# Reading a minibinder interface with EPAC-1

The target is Rap guanine nucleotide exchange factor 1 (epac-1) from Caenorhabditis elegans.

Target sequence: CGYSVMAGKAEKILEYVLETRIDALGDDISELDVFVEDFILTHDAFMPDNTVCNFLKSYYFRTPYRATRDSITDSCTEEVRCKRRVVQFVYVWCSLLRVNFFLNPVTNSFVEELFCHVIDDRKRLGGMEDILTRIGSIR

Starting binder sequence: DPEERIKLWEEALRLDPEDPWALWRLALAYLGKGQHDRALDVLEKALSIDPDDPYVWWFMGIVYRRMGRLEKAAEHFERAVELAPDIKLYLKTLARVYEELGRKEEAEKLYRRARELK

Modelled complex:
């Protein structure tokens, strides 16, 4: 296997960002988080844009945390939380890079793809309205 | 490879010294490697081309903040806010630096302005 130790560490850092820093912002992502800012402005040195986008896509579709006896409703809530984390991260990413985010075809194309996924998921998942609003405001 | 990307953007700038995309990519690459002085040199060149670009002023403020030069950071963020007074990002980053400088009343005023924007 050719998996790089560096790539594995970068993915763990991004996972931390999503689960701790982005999640801590809650619904008010107007607050600036220095750790998230640092990651976004420096990740190119150790995690290229396409790798970040691939990880975000993988994370978006997770159905994480399955308590041994939790209901289906709890599982759907956690699934939506993962989707919210990704969209919130992309919103901060776009906010920091502004026009340069859209000039980069990798990140620009990823937002369009993510928007389509949010629309599709809204058909089967409740609680997606804030997420749809957020991704729409990026476009 | 980060070093090869830097060389690519340096070569692009040799061919078109005023390409704003290449200047931004190179500054970003230097920042990611912690080469703050080189990032500032590239951003100063970007300002010589367009001195009224609020994003370049803002990005220089970011670099100075990472260097611990908070007064310099504030000066550059202030210019970004002057040039684009209704951008939440610029208001919030200036407010953050004001907090770090102990200028809490000025910071709170900027946070209120940011909250009142869409």
């Amino acid at each position: 296997c050719g998996y790089s130790v560096m790539a594995g560490k970068a993915e763990k850092i991004l996972e931390y960002v999503l689960e701790t820093r982005i999640d801590a912002l809650g619904d008010d992502i107007s607050e600036l988080d220095v750790f998230v800012e640092d990651f976004i402005l420096t990740h190119d040195a150790f995690m290229p844009d396409n790798t970040v986008c691939n990880f975000l896509k993988s994370y978006y579709f997770r159905t994480p945390y399955r308590a041994t006896r939790d209901s289906i409703t709890d599982s759907c809530t956690e699934e939506v939380r993962c989707k919210r984390r990704v969209v919130q991260f992309v919103y901060v990413w776009c906010s920091l890079l502004r026009v340069n985010f859209f000039l980069n075809p990798v990140t620009n194309s990823f937002v369009e793809e993510l928007f389509c996924h949010v629309i599709d998921d809204r058909k089967r998942l409740g609680g997606m309205e804030d997420i749809l609003t957020r991704i729409g405001s990026i476009r | 490879d980060p070093e090869e990307r830097i060389k690519l953007w340096e070569e692009a700038l040799r061919l078109d010294p005023e390409d704003p995309w290449a200047l931004w990519r190179l500054a970003l690459a230097y920042l990611g490697k912690g080469q703050h002085d080189r990032a500032l040199d590239v951003l100063e060149k970007a300002l010589s081309i367009d001195p009224d670009d609020p994003y370049v002023w803002w990005f220089m403020g970011i670099v100075y903040r990472r260097m611990g030069r908070l007064e310099k950071a504030a000066e550059h963020f202030e210019r970004a806010v002057e040039l684009a007074p209704d951008i939440k990002l610029y208001l919030k980053t200036l407010a953050r630096v004001y907090e770090e400088l102990g200028r809490k009343e000025e910071a709170e005023k900027l946070y209120r302005r940011a909250r009142e924007l869409k």

All structures and binding effects described here are computational predictions, not experimental measurements.

## The binder's second and fourth helices

What happens when the binder's second helix takes two replacements, tryptophan 24 to histidine and glycine 32 to serine? Predicted affinity falls sharply, and the starting design remains the current lead. Trp24 rests against the target's Leu97 and Asn100, while Gly32 only grazes its Thr42 and Ala45. The variant has no reliable placement on the target. Losing the broad indole ring is a plausible cause, but serine may also crowd a spot where glycine fits.

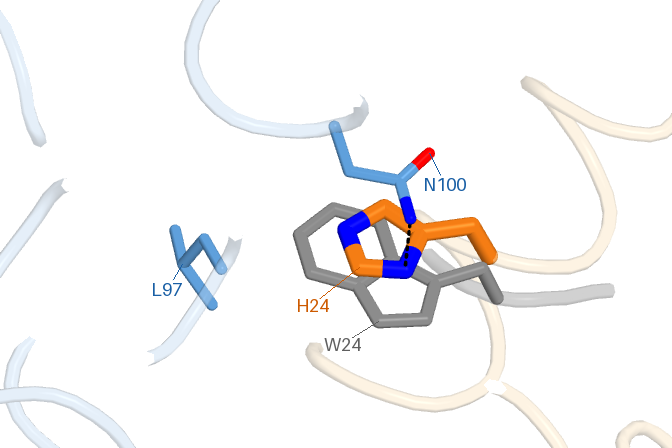
Tryptophan 24 to histidine, with the old side chain in gray, the new one in orange and the target's Leu97 and Asn100 in blue. Each close-up shows one of several predicted models, with close polar atoms joined by dashes; the text follows the consensus of the predictions, so the two can differ.

How does the binder respond to changing proline 2 to tryptophan, tryptophan 21 to leucine and tyrosine 55 to valine, in its first, second and fourth helices? It is predicted to bind far worse, and the replacements are dropped. In the current lead, Pro2 touches the target's Ala45, and Trp21 covers its Asn100, Leu103 and Asn104. Tyr55 lies along the target's Leu97 and Arg98 and hydrogen-bonds to the backbone of Leu96. No dependable complex emerges for the variant. Leucine and valine offer less surface than the rings they replace, and valine has no hydroxyl, though the added bulk at position 2 could matter too.

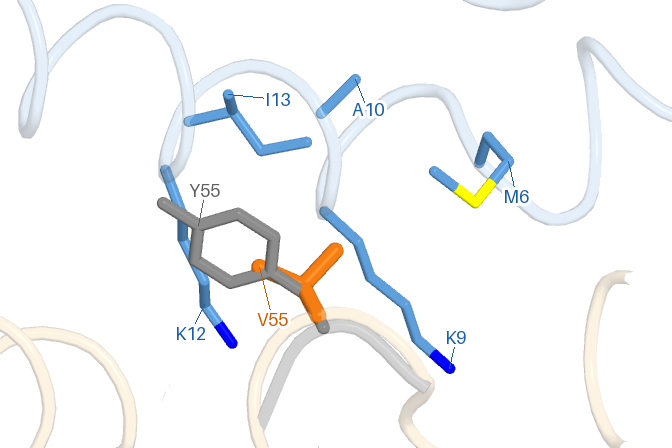
Tyrosine 55 to valine, with the old binder laid onto the new pose and the target's Met6, Lys9, Ala10, Lys12 and Ile13 drawn.

What about leucine 28 to serine in the second helix, together with isoleucine 62 to histidine in the fourth? The pair is predicted to weaken binding greatly and is not kept. The binder's Leu28 sits against the target's Leu41, and Ile62 brushes both that leucine and the target's Glu37. With the replacements, the binder's position becomes uncertain. Polar side chains may leave Leu41 poorly covered, but this trial cannot say which matters more.

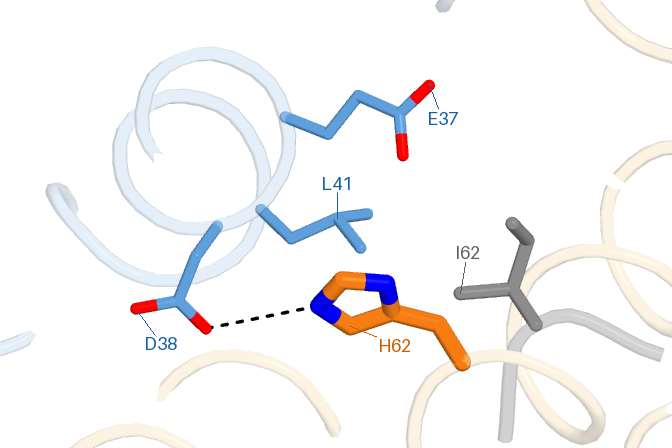
Isoleucine 62 to histidine, near the target's Glu37, Asp38 and Leu41.

## Position 21 and the entrance to the sixth helix

What follows from changing tryptophan 21 to phenylalanine, isoleucine 87 to aspartate in a loop, and lysine 88 to glutamate in the sixth helix? Predicted affinity rises greatly, and this design becomes the current lead. Phe21 keeps tryptophan's contacts with the target's Asn100, Leu103 and Asn104. Where Ile87 merely leans on the target's Arg98, Asp87 forms a salt bridge with it. Glu88 grazes the target's Ile29, whereas Lys88 has no steady partner.

The binder's Leu89 also takes over from Tyr90 against Arg98, and the binder's Arg96 reaches the target's Val34 and the backbone of Leu32. Pairing an acid with Arg98 is an attractive explanation, although no replacement here is tested alone.

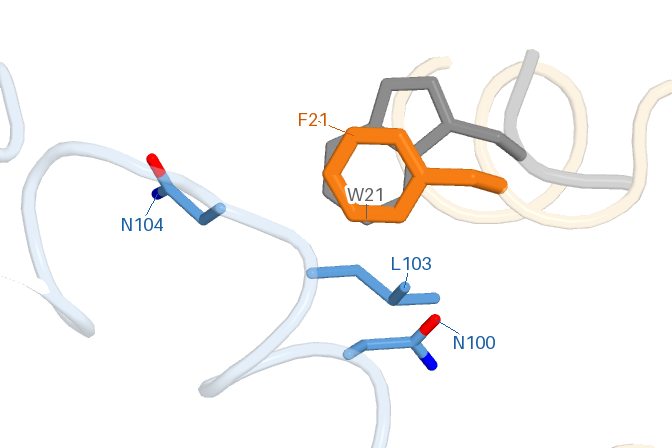
Tryptophan 21 to phenylalanine, beside the target's Asn100, Leu103 and Asn104.

And if aspartate 87 returns to isoleucine and glutamate 88 to lysine, while leucine 89 changes to histidine? The modelled interface deteriorates severely, so the current lead stands. The variant lacks the acid that pairs with the target's Arg98, and it puts a polar ring where Leu89 nestles against the target's Leu96 and Arg98. Either loss could be costly, but the complex is too uncertain to show new contacts.

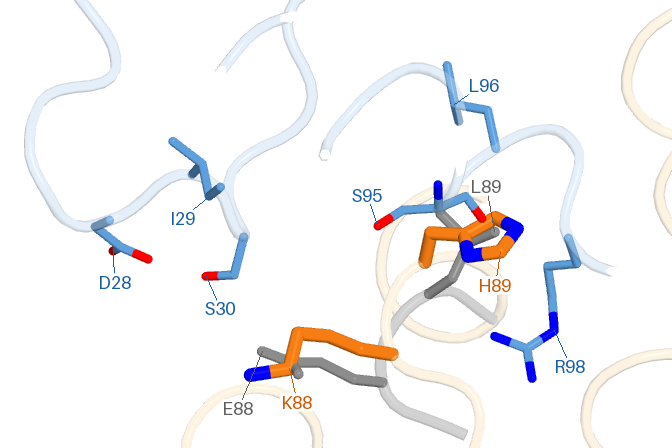
Leucine 89 to histidine and glutamate 88 to lysine, with the target's Asp28, Ile29, Ser30, Ser95, Leu96 and Arg98.

## Positions 62 and 66 on the fourth helix

What does arginine 66 to histidine do by itself? Predicted affinity is about the same, and the current lead keeps arginine. The salt bridge to the target's Asp38 gives way to a hydrogen bond and packing with that same residue, which may compensate. Among other shifts, the binder's Arg65 gives up its salt bridge with the target's Glu37 and settles against Val34.

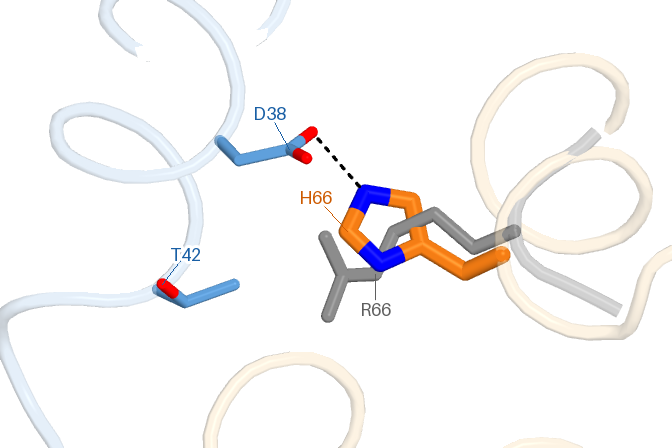
Arginine 66 to histidine, with the target's Asp38 and Thr42.

How does arginine 66 to proline fare, accompanied by aspartate 87 to isoleucine and glutamate 88 to lysine? This variant is predicted to bind much worse and is set aside. It has no trustworthy bound arrangement, and the side chains that bridge to the target's Asp38 and Arg98 are gone. Proline lacks a backbone amide hydrogen and may also disturb the helix. Still, the same reversions at 87 and 88 appear in the His89 variant, so proline cannot be singled out.

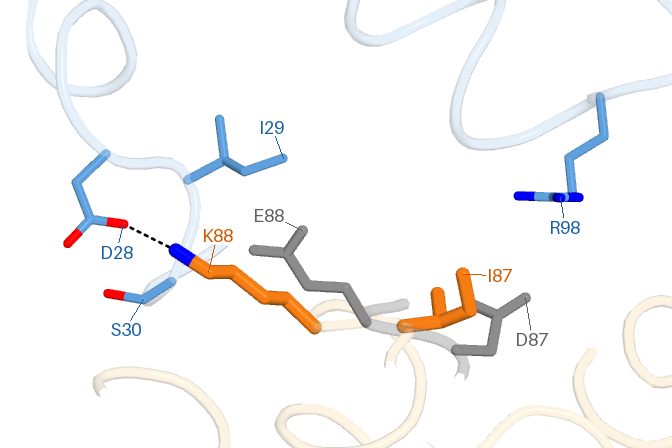
Glutamate 88 to lysine and aspartate 87 to isoleucine, with the target's Asp28, Ile29, Ser30 and Arg98.

What happens when isoleucine 62 to histidine comes alone? Predicted binding hardly changes, and the replacement is not adopted. His62 meets the target's Leu41 more fully than isoleucine does, but the binder loses the salt bridge from Arg65 to the target's Glu37 and the hydrogen bond from Arg96 to the target's Leu32. This tolerance casts suspicion on Ser28 in the earlier pair, although that trial has a different background.

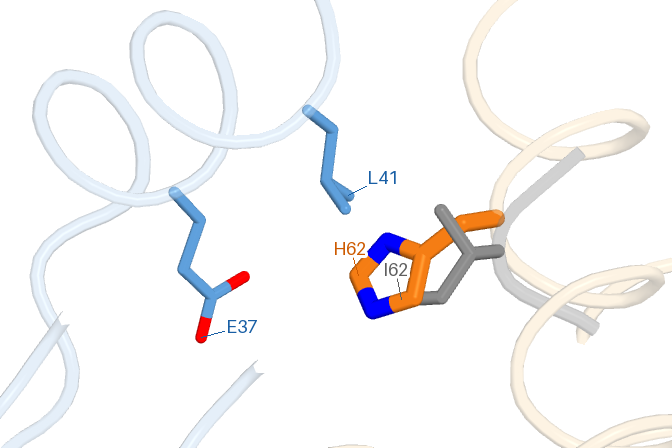
Isoleucine 62 to histidine, beside the target's Glu37 and Leu41.

What about isoleucine 62 to phenylalanine? Predicted affinity again holds level, leaving the current lead in place. The ring spreads over the target's Glu37, Asp38 and Leu41, while the binder's Arg65 and Arg96 lose the same polar contacts as with histidine. The extra packing may simply offset those losses.

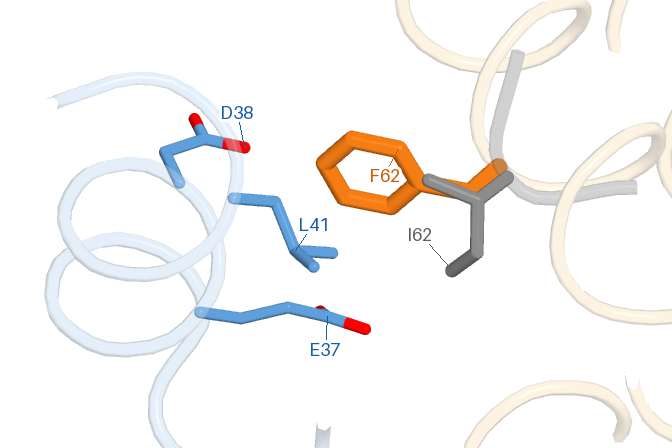
Isoleucine 62 to phenylalanine, with the target's Glu37, Asp38 and Leu41.

And isoleucine 62 to tyrosine? This replacement is predicted to strengthen binding and joins the current lead. Tyr62 lies against the target's Leu41 and hydrogen-bonds to its Asp38, with the same losses at the binder's Arg65 and Arg96. Since all three rings reach Leu41, the hydroxyl is the likely difference. Phenylalanine has no side-chain donor, and histidine may be too short to place one beside Asp38.

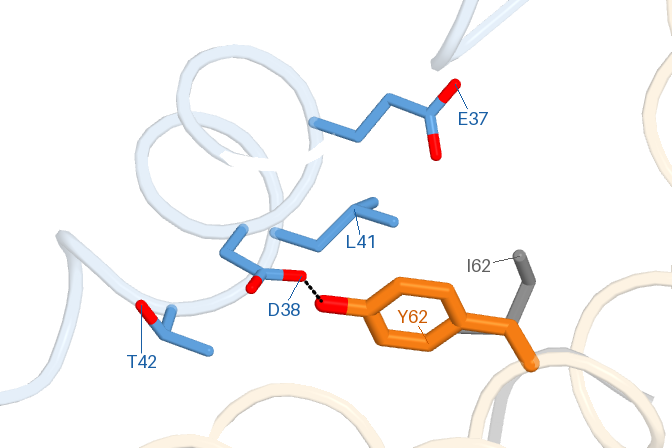
Isoleucine 62 to tyrosine, with the target's Glu37, Asp38, Leu41 and Thr42.

## Around the target's Leu41 and Asp44

What comes of alanine 29 to lysine and leucine 31 to tyrosine, both in the binder's second helix? The modelled interface is about as good as before, and neither is carried forward. Glancing contacts become closer ones: Lys29 forms a salt bridge with the target's Asp44, and Tyr31 covers its Leu41 and Thr42. Meanwhile, the binder's Arg5 loses its packing and backbone hydrogen bond with Asp44, and Pro2 leaves the target's Ala45. The gains seem to be paid for nearby.

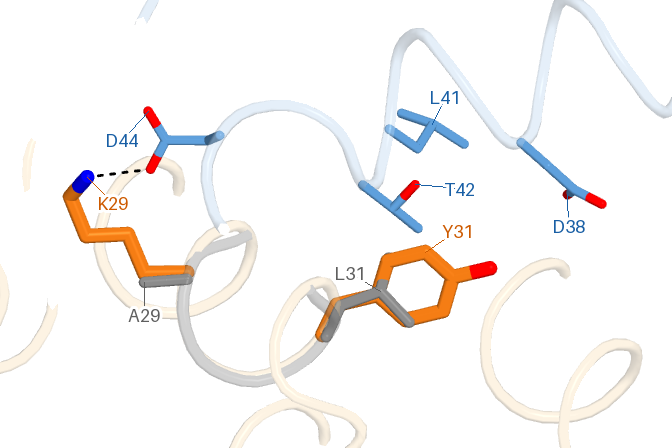
Leucine 31 to tyrosine and alanine 29 to lysine, with the target's Asp38, Leu41, Thr42 and Asp44.

How do leucine 28 to arginine and, in the sixth helix, threonine 93 to phenylalanine perform together? The modelled interface improves slightly, and both enter the current lead. In place of leucine's packing on the target's Leu41, Arg28 hydrogen-bonds to the target's His43 and the backbone of Ile40 and Leu41. Its long side chain and many donors suit backbone carbonyls. Phe93 reaches the target's Glu37 and Leu96, where threonine makes no lasting contact. Against these gains, the binder's Phe59 leaves Leu41, and Lys92 loses its hydrogen bond to the target's Ser30. The small benefit cannot be assigned to either replacement.

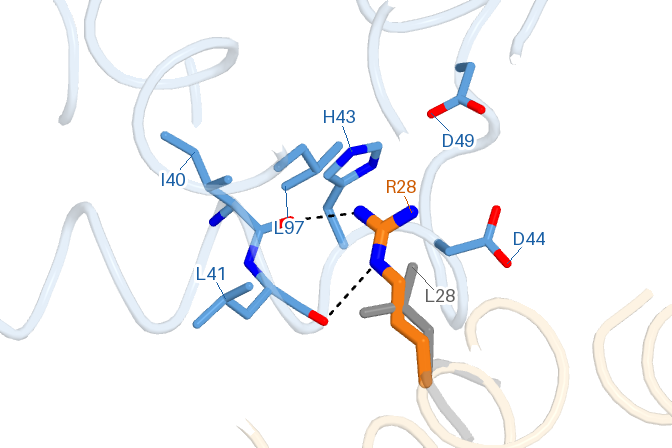
Leucine 28 to arginine, among the target's Ile40, Leu41, His43, Asp44, Asp49 and Leu97.

## Position 96 and the rings of the second helix

What is the effect of arginine 96 to glutamate, in the binder's sixth helix? Predicted affinity falls steeply, so arginine stays. In the current lead, Arg96 rests on the target's Val34 and forms a salt bridge with its Glu37. Glu96 does neither and only skims the target's Ser30 and Glu31, probably because this acidic stretch repels another negative charge. The binder's Phe21 also loses its packing on the target's Asn100, Leu103 and Asn104, suggesting that the disturbance spreads across the interface.

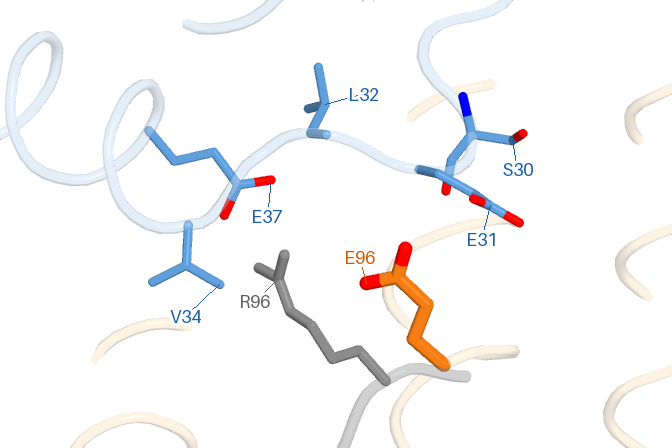
Arginine 96 to glutamate, with the target's Ser30, Glu31, Leu32, Val34 and Glu37.

What if arginine 96 changes to tyrosine, along with phenylalanine 21 to valine and tryptophan 24 to threonine? The combination is predicted to bind far worse, and the current lead is retained. Tyr96 still touches the target's Val34 but cannot form a salt bridge with Glu37. Val21 scarcely reaches the target's Asn100 and Leu103, while Thr24 loses the target's Leu97 and only brushes Asn100. Both the missing charge and the smaller side chains may contribute.

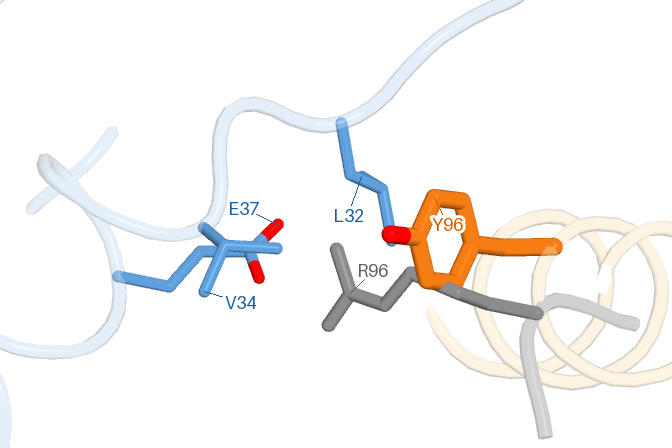
Arginine 96 to tyrosine, near the target's Leu32, Val34 and Glu37.

## The whole interface

The best design in the series is predicted to bind far better than the start, and its interface is modelled with confidence. It carries tryptophan 21 to phenylalanine, leucine 28 to arginine, isoleucine 62 to tyrosine, isoleucine 87 to aspartate, lysine 88 to glutamate and threonine 93 to phenylalanine.

Final binder sequence: DPEERIKLWEEALRLDPEDPFALWRLARAYLGKGQHDRALDVLEKALSIDPDDPYVWWFMGYVYRRMGRLEKAAEHFERAVELAPDDELYLKFLARVYEELGRKEEAEKLYRRARELK

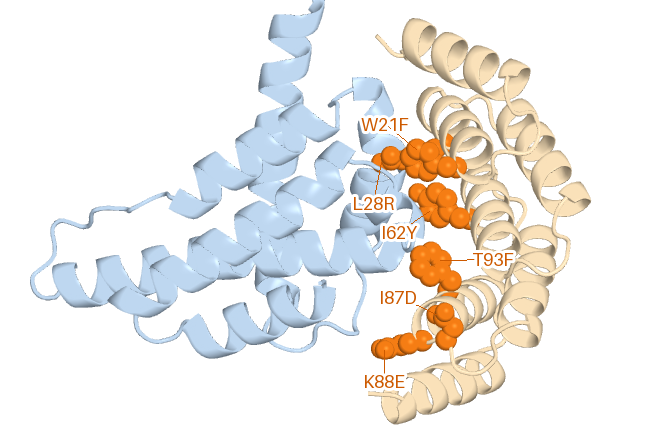
The final complex, with the target in pale blue, the binder in pale orange and side chains that differ from the start as orange spheres.

What, then, does this target want from a binder? The predictions favor aromatic side chains at binder positions 21, 24, 55 and 58, covering the target from Leu96 to Asn104, with Leu89 and Phe93 alongside. Near the target's Leu41, they favor side chains that combine reach with hydrogen bonding. Tyrosine at 62 has the clearest support, while the case for arginine at 28 is slight and shared with Phe93.

They also favor complementary charges. Binder arginines at 5, 25, 66 and 96 meet the target's acidic Glu37, Asp38, Asp44 and Asp49, although histidine serves about as well at 66. The binder's Lys118 pairs with the target's Asp28, and its Asp87 with the target's Arg98.

The clearest thing to avoid is an acid at binder position 96. With less certainty, since these replacements come in groups, the predictions disfavor small side chains at 21, 24, 28 and 55, proline at 66 and histidine at 89. They also show little reward for new contacts that displace existing ones.